# Substitutions in a minibinder against a Leptospira DUF3168 protein

The target was a DUF3168 domain-containing protein from Leptospira.

Target sequence: MKFEDIESVINKMILEVLKPEPPIPMILADQIVSSPVYPYGTYKVLELTQDSSKNASKWIQRIDSESFKEISRRNQKTIISISFLHDSSIATCWDFCERAMDWFDSLEGLIECEKFGVTPDVVSVSVQDKTVLTDAGVYDYKAGFDLLFKSRKYSEKQGESTASAPTVEFQEEA

Starting binder sequence: SSAPEMEREVQELIRLMRRRHPELSSSLDAYARRTEAAAARVPDPRARAALKLQMYKSAKEYLEANQ

Predicted structure:
């Protein structure tokens, strides 16, 4: 799964879940940058897991009379942490989490994520309070949840045929 | 409506959406799994059937609005 696909899904989510209110900033967590003005959200890639190459589905596709390619398909799973931050309201952070989780569970959210090759799955239905007391003596209200993004990765190897192409297949895909 | 009637209506909504939107099969399958997971947390059969019916009616309304 490309990071751009994760960014696209997060950007689409935030454009939709706060309507009719304007969207808020969504930034990658743990950056050495100034934080946005509250409220805002963060996302963080916690883990990427991919099927081994020996478990990949593979097949041969002829390009033309002189060439072919080997296509391989592997499943991928990516764990994403989404959080919302506010300077005065934990209830707002909680509300944003619930709206985001509902969107990822909705048919709309599933269709929109599929456009980026992603199938979201809310791993748990729990929101975690992550509020901290800052060095300045004020609360940095924060709440978040974890998602699983399922995707498939395709890779290709180009081949060349001289008289008849050798066939190396595990299955044929139409 | 009784639980069996609502469950029958749910199955008709699923069949209709799958027939009308074959290109959305993967997303509809994922939505069906989400609906069953949510329903499994509701012990009362009538409330469970009503929840599923509400979720599939919402999905149908979304698809109709985006024709």
């Amino acid at each position: 799964m490309k990071f751009e696909d994760i960014e696209s899904v997060i950007n689409k989510m935030i454009l939709e879940v706060l309507k009719p209110e304007p969207p808020i900033p969504m930034i990658l967590a743990d950056q050495i940058v100034s934080s946005p003005v509250y409220p805002y959200g963060t996302y963080k890639v916690l883990e990427l897991t991919q099927d081994s190459s020996k478990n990949a589905s593979k097949w041969i596709q002829r390009i033309d009379s002189e060439s072919f390619k080997e296509i391989s398909r592997r499943n991928q799973k990516t764990i994403i942490s989404i959080s919302f931050l506010h300077d005065s309201s934990i209830a707002t952070c909680w509300d944003f989490c619930e709206r985001a989780m509902d969107w990822f569970d909705s048919l709309e959210g599933l269709i929109e994520c599929e456009k980026f090759g992603v199938t979201p799955d809310v791993v748990s239905v729990s929101v975690q309070d992550k509020t901290v007391l800052t060095d300045a003596g004020v609360y940095d209200y924060k709440a978040g949840f974890d998602l699983l993004f399922k995707s498939r990765k395709y890779s290709e190897k180009q081949g060349e045929s001289t008289a008849s192409a050798p066939t190396v297949e595990f299955q044929e895909e139409a | 409506s009784s639980a069996p009637e609502m469950e029958r209506e749910v199955q008709e909504l699923i069949r209709l959406m799958r027939r009308r939107h074959p290109e959305l099969s993967s997303s509809l399958d994922a939505y069906a799994r989400r609906t069953e997971a949510a329903a499994a947390r509701v012990p009362d059969p009538r409330a469970r059937a009503a929840l599923k019916l509400q979720m599939y009616k919402s999905a149908k309304e979304y698809l109709e609005a985006n024709q």

All structures and binding effects described here were computed, and none were measured.

## Ser27 to Ile

Changing Ser27 to Ile, in the binder's second helix, improved predicted binding over the starting design. Serine had touched only the target's Ile111, whereas isoleucine also reached Leu110 and Glu114. A larger, nonpolar side chain probably covered this partly hydrophobic surface better, although binder Ala30 lost its packing against Leu110. This design became the reference, the best so far and the basis for further substitutions.

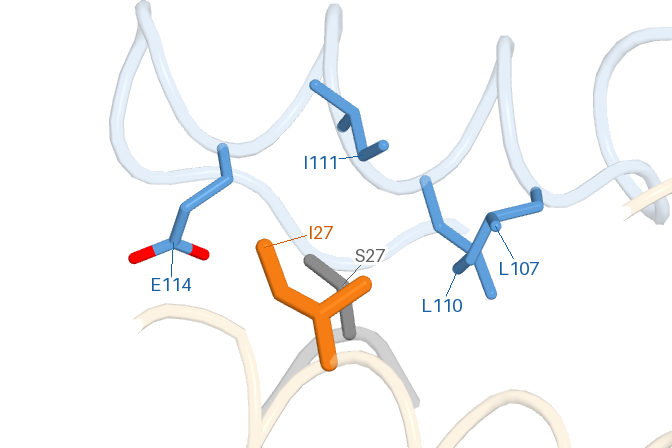
Ser27 to Ile near target Leu110, Ile111 and Glu114, with the old side chain gray, the new one orange and target residues blue. These views use one predicted model apiece and draw its polar contacts as dashes; a bond that most other predictions lack is treated as absent in the text.

## Tyr62 to Trp and Leu63 to Phe

Tyr62 to Trp and Leu63 to Phe, both in the third helix, yielded a binder predicted to grip far less firmly than the reference. Tyr62 had rested against target Glu108 and Ile111, and Leu63 against Leu107. No reliable bound structure emerged. The larger rings may have crowded the target helix, but their effects could not be separated.

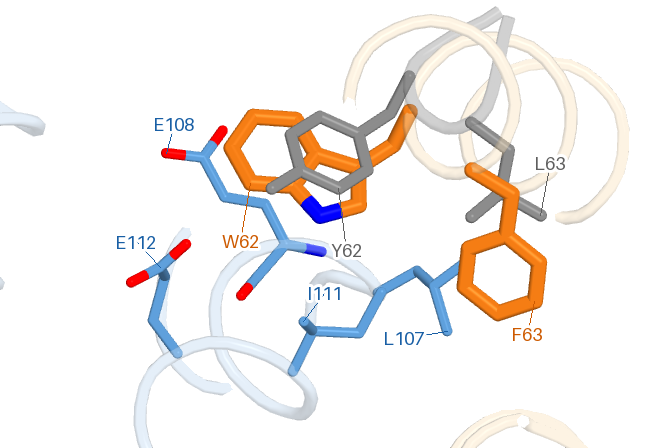
Tyr62 to Trp and Leu63 to Phe, overlaid on the reference pose near target Leu107, Glu108 and Ile111.

## Arg34 to Phe

With Arg34 to Phe, the binder's modelled grip was much worse. From the second helix, arginine had formed a salt bridge with target Asp105 and hydrogen bonds to the backbone of Phe104 and Pro120. Phenylalanine can supply neither interaction, which may be why the design could not be placed with confidence.

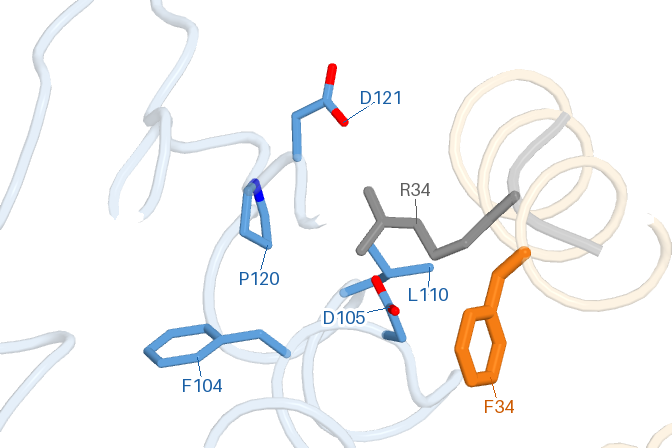
Arg34 to Phe near target Phe104, Asp105 and Pro120.

## Leu24 to Gln and Arg34 to Glu

For predicted binding, Leu24 to Gln with Arg34 to Glu was very harmful, leaving no dependable pose. Leu24, in a binder loop, had only grazed target Ile111. Glutamate at position 34 would replace the salt bridge to target Asp105 with like charges, a plausible cause, though neither substitution was tested alone.

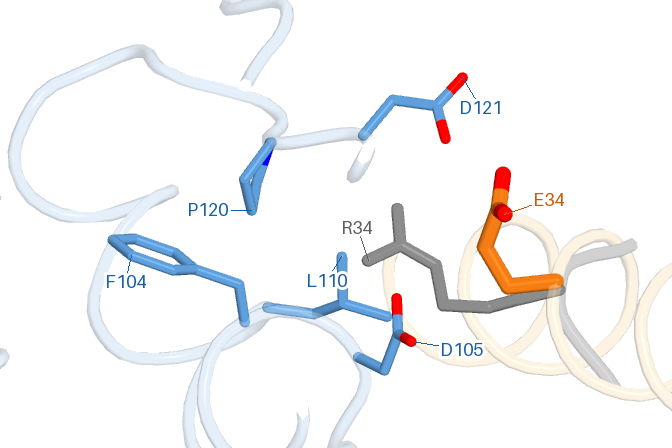
Arg34 to Glu, overlaid on the reference pose near target Asp105, Pro120 and Asp121.

## Tyr62 to Lys

The next design carried Tyr62 to Lys and was computed to be a far looser binder than the reference. Lysine might seem suited to the target's nearby Glu108 and Glu112, yet no convincing complex formed. Its charge apparently could not replace the ring's packing against Glu108 and Ile111.

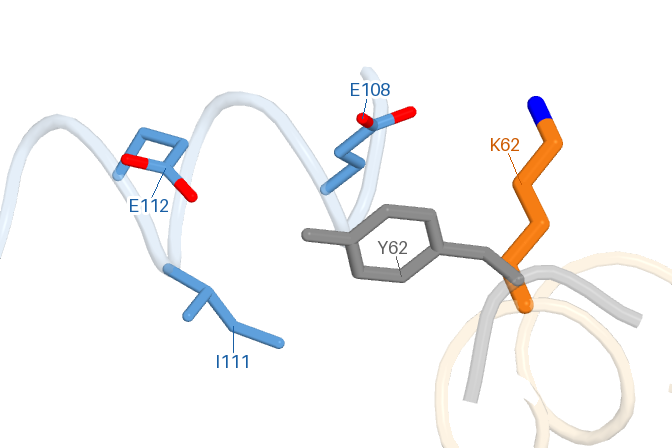
Tyr62 to Lys near target Glu108, Ile111 and Glu112.

## Tyr31 to Phe

After Tyr31 to Phe, the binder was predicted to hold on more tightly than the reference. Either ring, projecting from the second helix, lay against target Ser106, Leu107 and Leu110, so shedding the hydroxyl may have suited a mostly nonpolar site. Elsewhere, binder Tyr62 gained a hydrogen bond to target Glu112, while binder Ile27 lost contact with Leu110. The new reference carried Ile27 and Phe31.

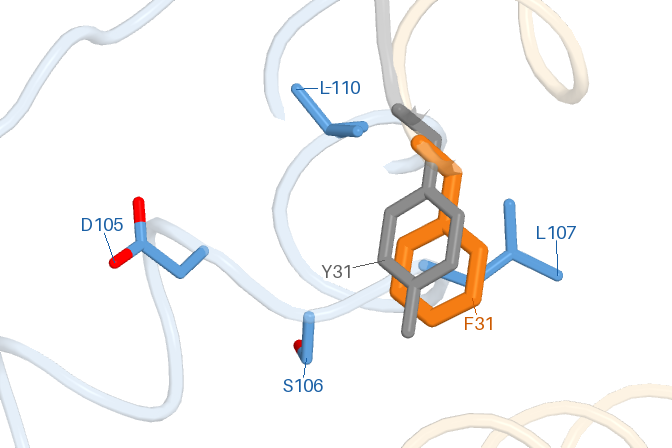
Tyr31 to Phe near target Ser106, Leu107 and Leu110.

## Ala59 to Leu

The takeaway for Ala59 to Leu was that predicted binding deteriorated sharply. Alanine, in the binder's third helix, had sat against target Leu107, and with leucine the pose became uncertain. There was probably too little room for a larger side chain, even a hydrophobic one.

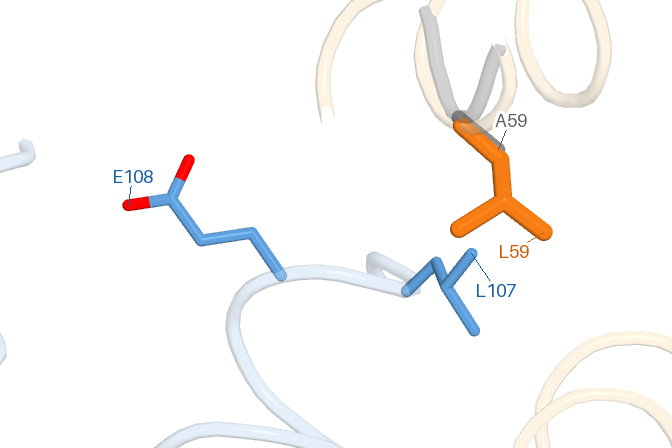
Ala59 to Leu, overlaid on the reference pose near target Leu107 and Glu108.

## Met55 to Ser

Met55 to Ser yielded a binder expected to grip about as firmly as the reference. This third-helix methionine had only brushed target Asp105, and serine made no consistent contact, so there was apparently little to lose. The reference kept Met55.

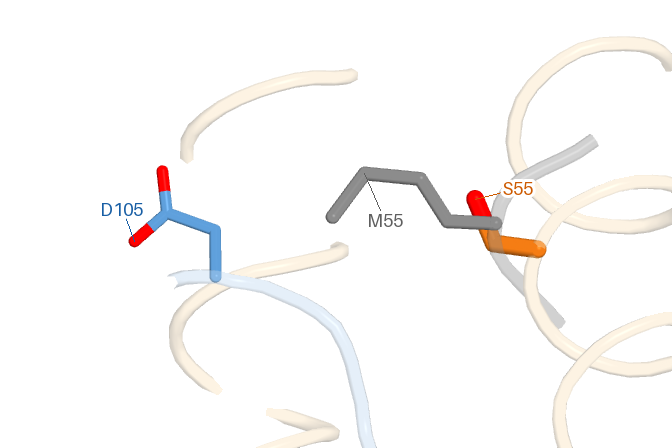
Met55 to Ser near target Asp105.

## Tyr62 to His

With Tyr62 to His, the binder was predicted to grip far worse. Tyrosine had leaned on target Glu108 and Ile111 and hydrogen-bonded to Glu112, whereas histidine gave no trustworthy pose. Its smaller, more polar ring may have been unable to span those contacts.

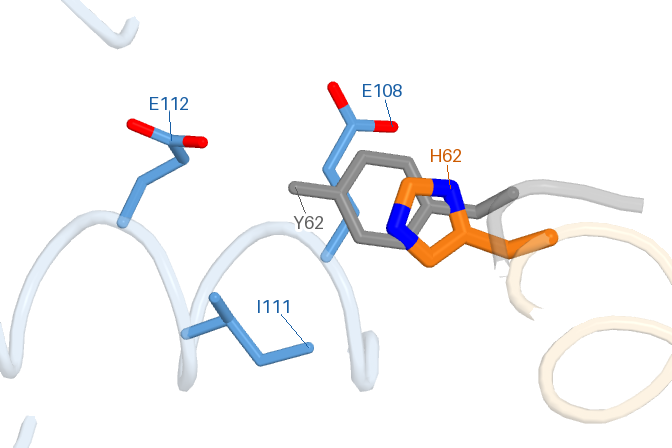
Tyr62 to His near target Glu108, Ile111 and Glu112.

## Phe31 to Arg

For modelled binding, Phe31 to Arg was severely harmful. Phenylalanine had nestled against target Ser106, Leu107 and Leu110, and the arginine design had no clear placement. Burying a charge beside two leucines was probably costly, consistent with the preference for phenylalanine over tyrosine.

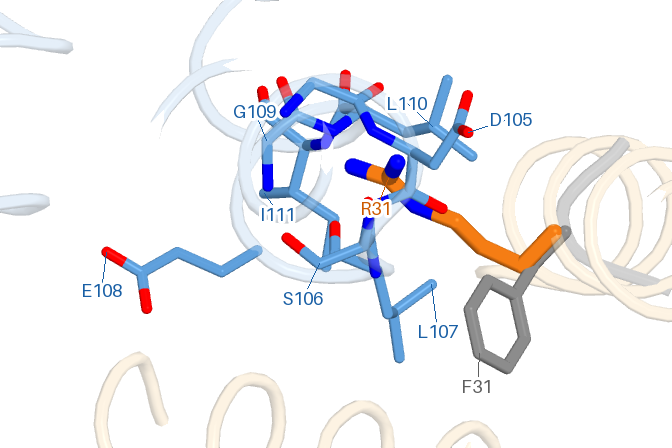
Phe31 to Arg, overlaid on the reference pose near target Ser106, Leu107 and Leu110.

## Met55 to Asn and Tyr62 to Val

Met55 to Asn and Tyr62 to Val were evaluated together, and the prediction was a much looser binder with no settled pose. Met55 had scarcely met target Asp105, while Tyr62 had engaged Glu108, Ile111 and Glu112. The earlier single substitutions made loss of the tyrosine the likelier cause, but this design did not isolate it.

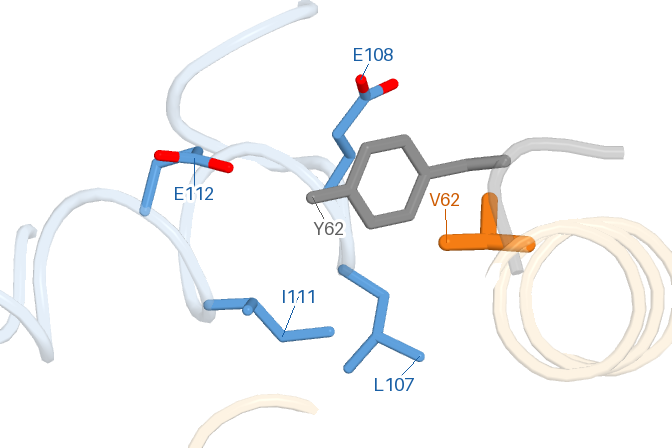
Tyr62 to Val near target Glu108, Ile111 and Glu112.

## Arg34 to Val

After Arg34 to Val, the binder was expected to hold on far more loosely than the reference. Arginine had paired with target Asp105, hydrogen-bonded to the Pro120 backbone and lain against Asp121. Short, nonpolar valine presumably could not stand in for it, and no reliable complex was obtained.

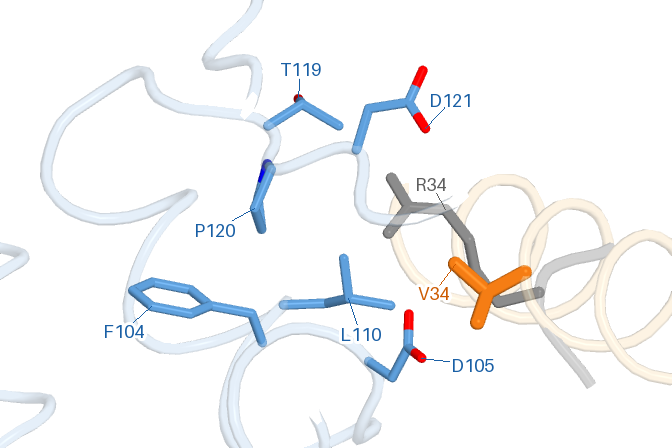
Arg34 to Val near target Asp105, Pro120 and Asp121.

## Ile27 to Leu

For Ile27 to Leu, predicted binding held steady. Leucine kept the contacts with target Ile111 and Glu114 and added Leu110, without evident benefit. These similarly sized aliphatic side chains seemed interchangeable, and the reference retained Ile27.

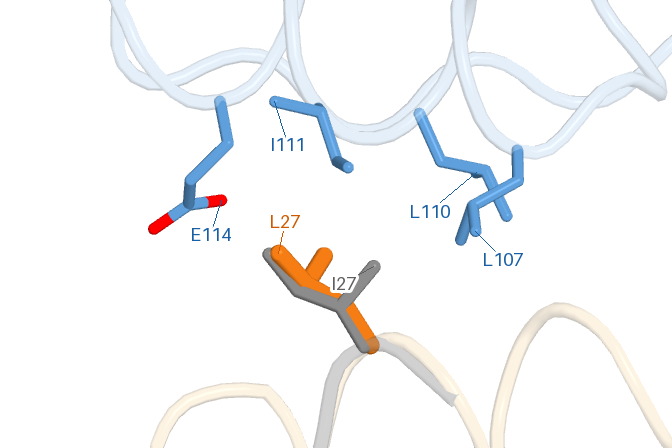
Ile27 to Leu near target Leu110, Ile111 and Glu114.

## Ile27 to His

Ile27 to His yielded a binder whose computed grip was far weaker than the reference's. Isoleucine had fitted against target Ile111 and Glu114, but histidine left the binder's position unresolved. A flat, polar ring was probably a poor match for that surface.

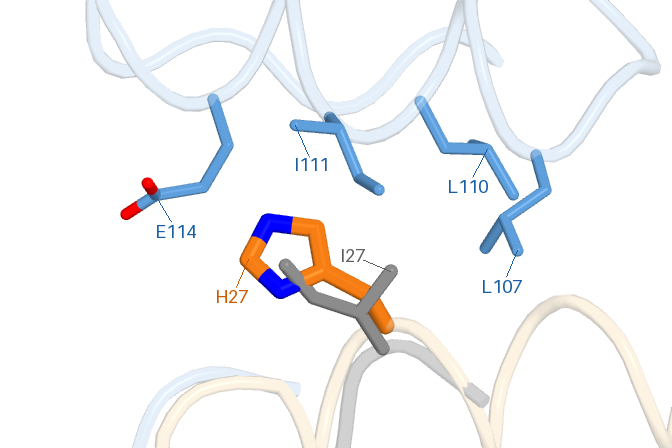
Ile27 to His near target Leu110, Ile111 and Glu114.

## Phe31 to Tyr and Ala59 to Val

With Phe31 to Tyr and Ala59 to Val, the modelled grip was much worse, and no credible pose remained. Both binder positions had contacted target Leu107. Tyrosine had earlier been less favorable but compatible with a bound structure, so crowding by valine may have added to its cost.

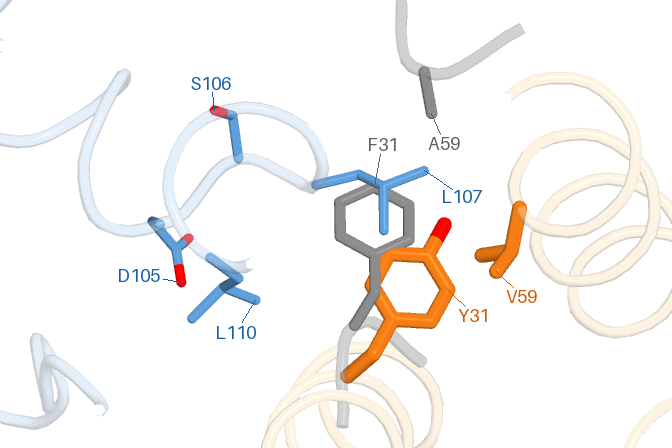
Phe31 to Tyr and Ala59 to Val, with target Ser106, Leu107 and Leu110.

## Ile27 to Trp

For predicted binding, Ile27 to Trp was highly damaging. Isoleucine's fit against target Ile111 and Glu114 gave way to an uncertain pose. Tryptophan was probably too bulky, suggesting that shape mattered here as well as hydrophobicity.

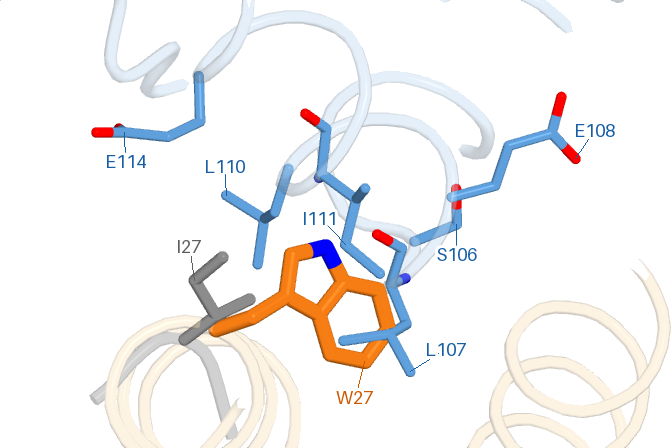
Ile27 to Trp, overlaid on the reference pose near target Leu110, Ile111 and Glu114.

## Met55 to Arg

When Met55 to Arg was evaluated, the result was a tighter predicted binder than the reference. Where methionine had hardly reached target Asp105, arginine formed a salt bridge with its side chain and a hydrogen bond to its backbone. Length and positive charge likely supplied what serine had not. Arg55 joined Ile27 and Phe31 in the reference.

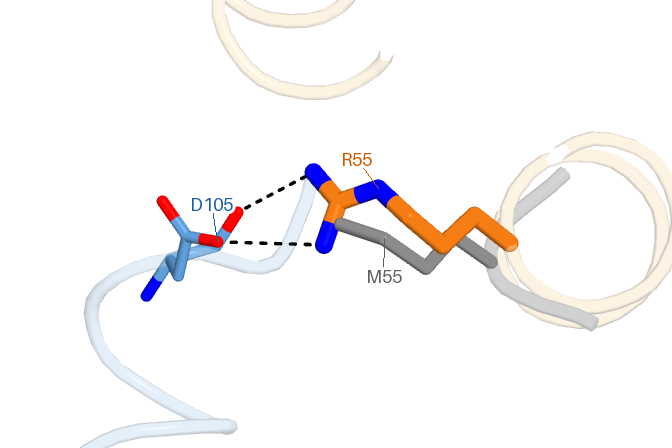
Met55 to Arg near target Asp105.

## Ala30 to Leu and Ala59 to Gly

After Ala30 to Leu and Ala59 to Gly, the binder was computed to hold on more tightly than the reference. In the second helix, Leu30 packed against target Leu110, which alanine had only skimmed, while Gly59 retained just a faint contact with Leu107. Binder Arg34 gained packing and a salt bridge with target Asp121 but lost Leu110, and binder Tyr62 gained packing against Glu112. Adding bulk on one helix and removing it from the other may have let the binder settle differently, but neither substitution could be credited alone. Both were kept.

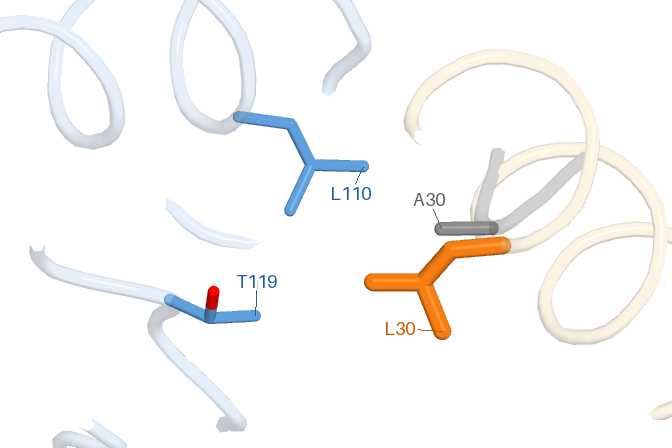
Ala30 to Leu near target Leu110 and Thr119.

## The best design and what the predictions favored

The best design combined Ser27 to Ile, Ala30 to Leu, Tyr31 to Phe, Met55 to Arg and Ala59 to Gly. Its predicted binding was far better than the starting design's, and its interface was modelled with confidence.

Final binder sequence: SSAPEMEREVQELIRLMRRRHPELSSILDLFARRTEAAAARVPDPRARAALKLQRYKSGKEYLEANQ

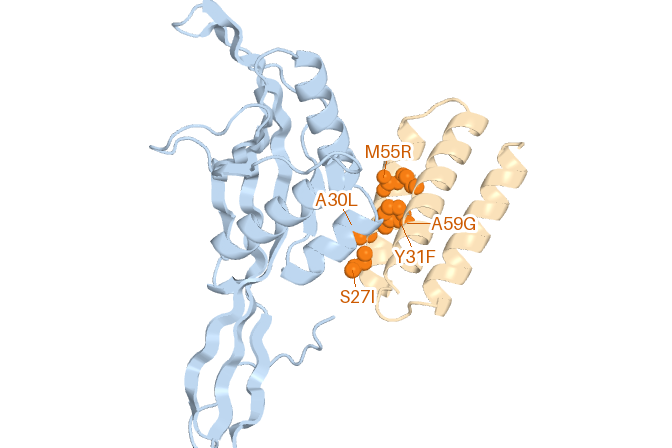
The final complex, with the target pale blue, the binder pale orange and side chains that differ from the start as orange spheres.

The predictions favored nonpolar cover for the target's helical patch of Leu107, Leu110 and Ile111. On the binder, that meant isoleucine or leucine at position 27 and phenylalanine at 31, alongside Leu28 and Leu63, with Leu30 and Gly59 favored as a pair. Around that patch, they favored polar partners for the target's acidic residues: binder Arg55 for Asp105, Arg34 for Asp121 and the Pro120 backbone, and Tyr62 for Glu112, with its ring against Glu108 and Ile111.

The predictions argued against histidine or tryptophan at binder position 27, arginine at 31 and side chains larger than alanine at 59. Every design that replaced Arg34 or Tyr62 was predicted to bind far worse.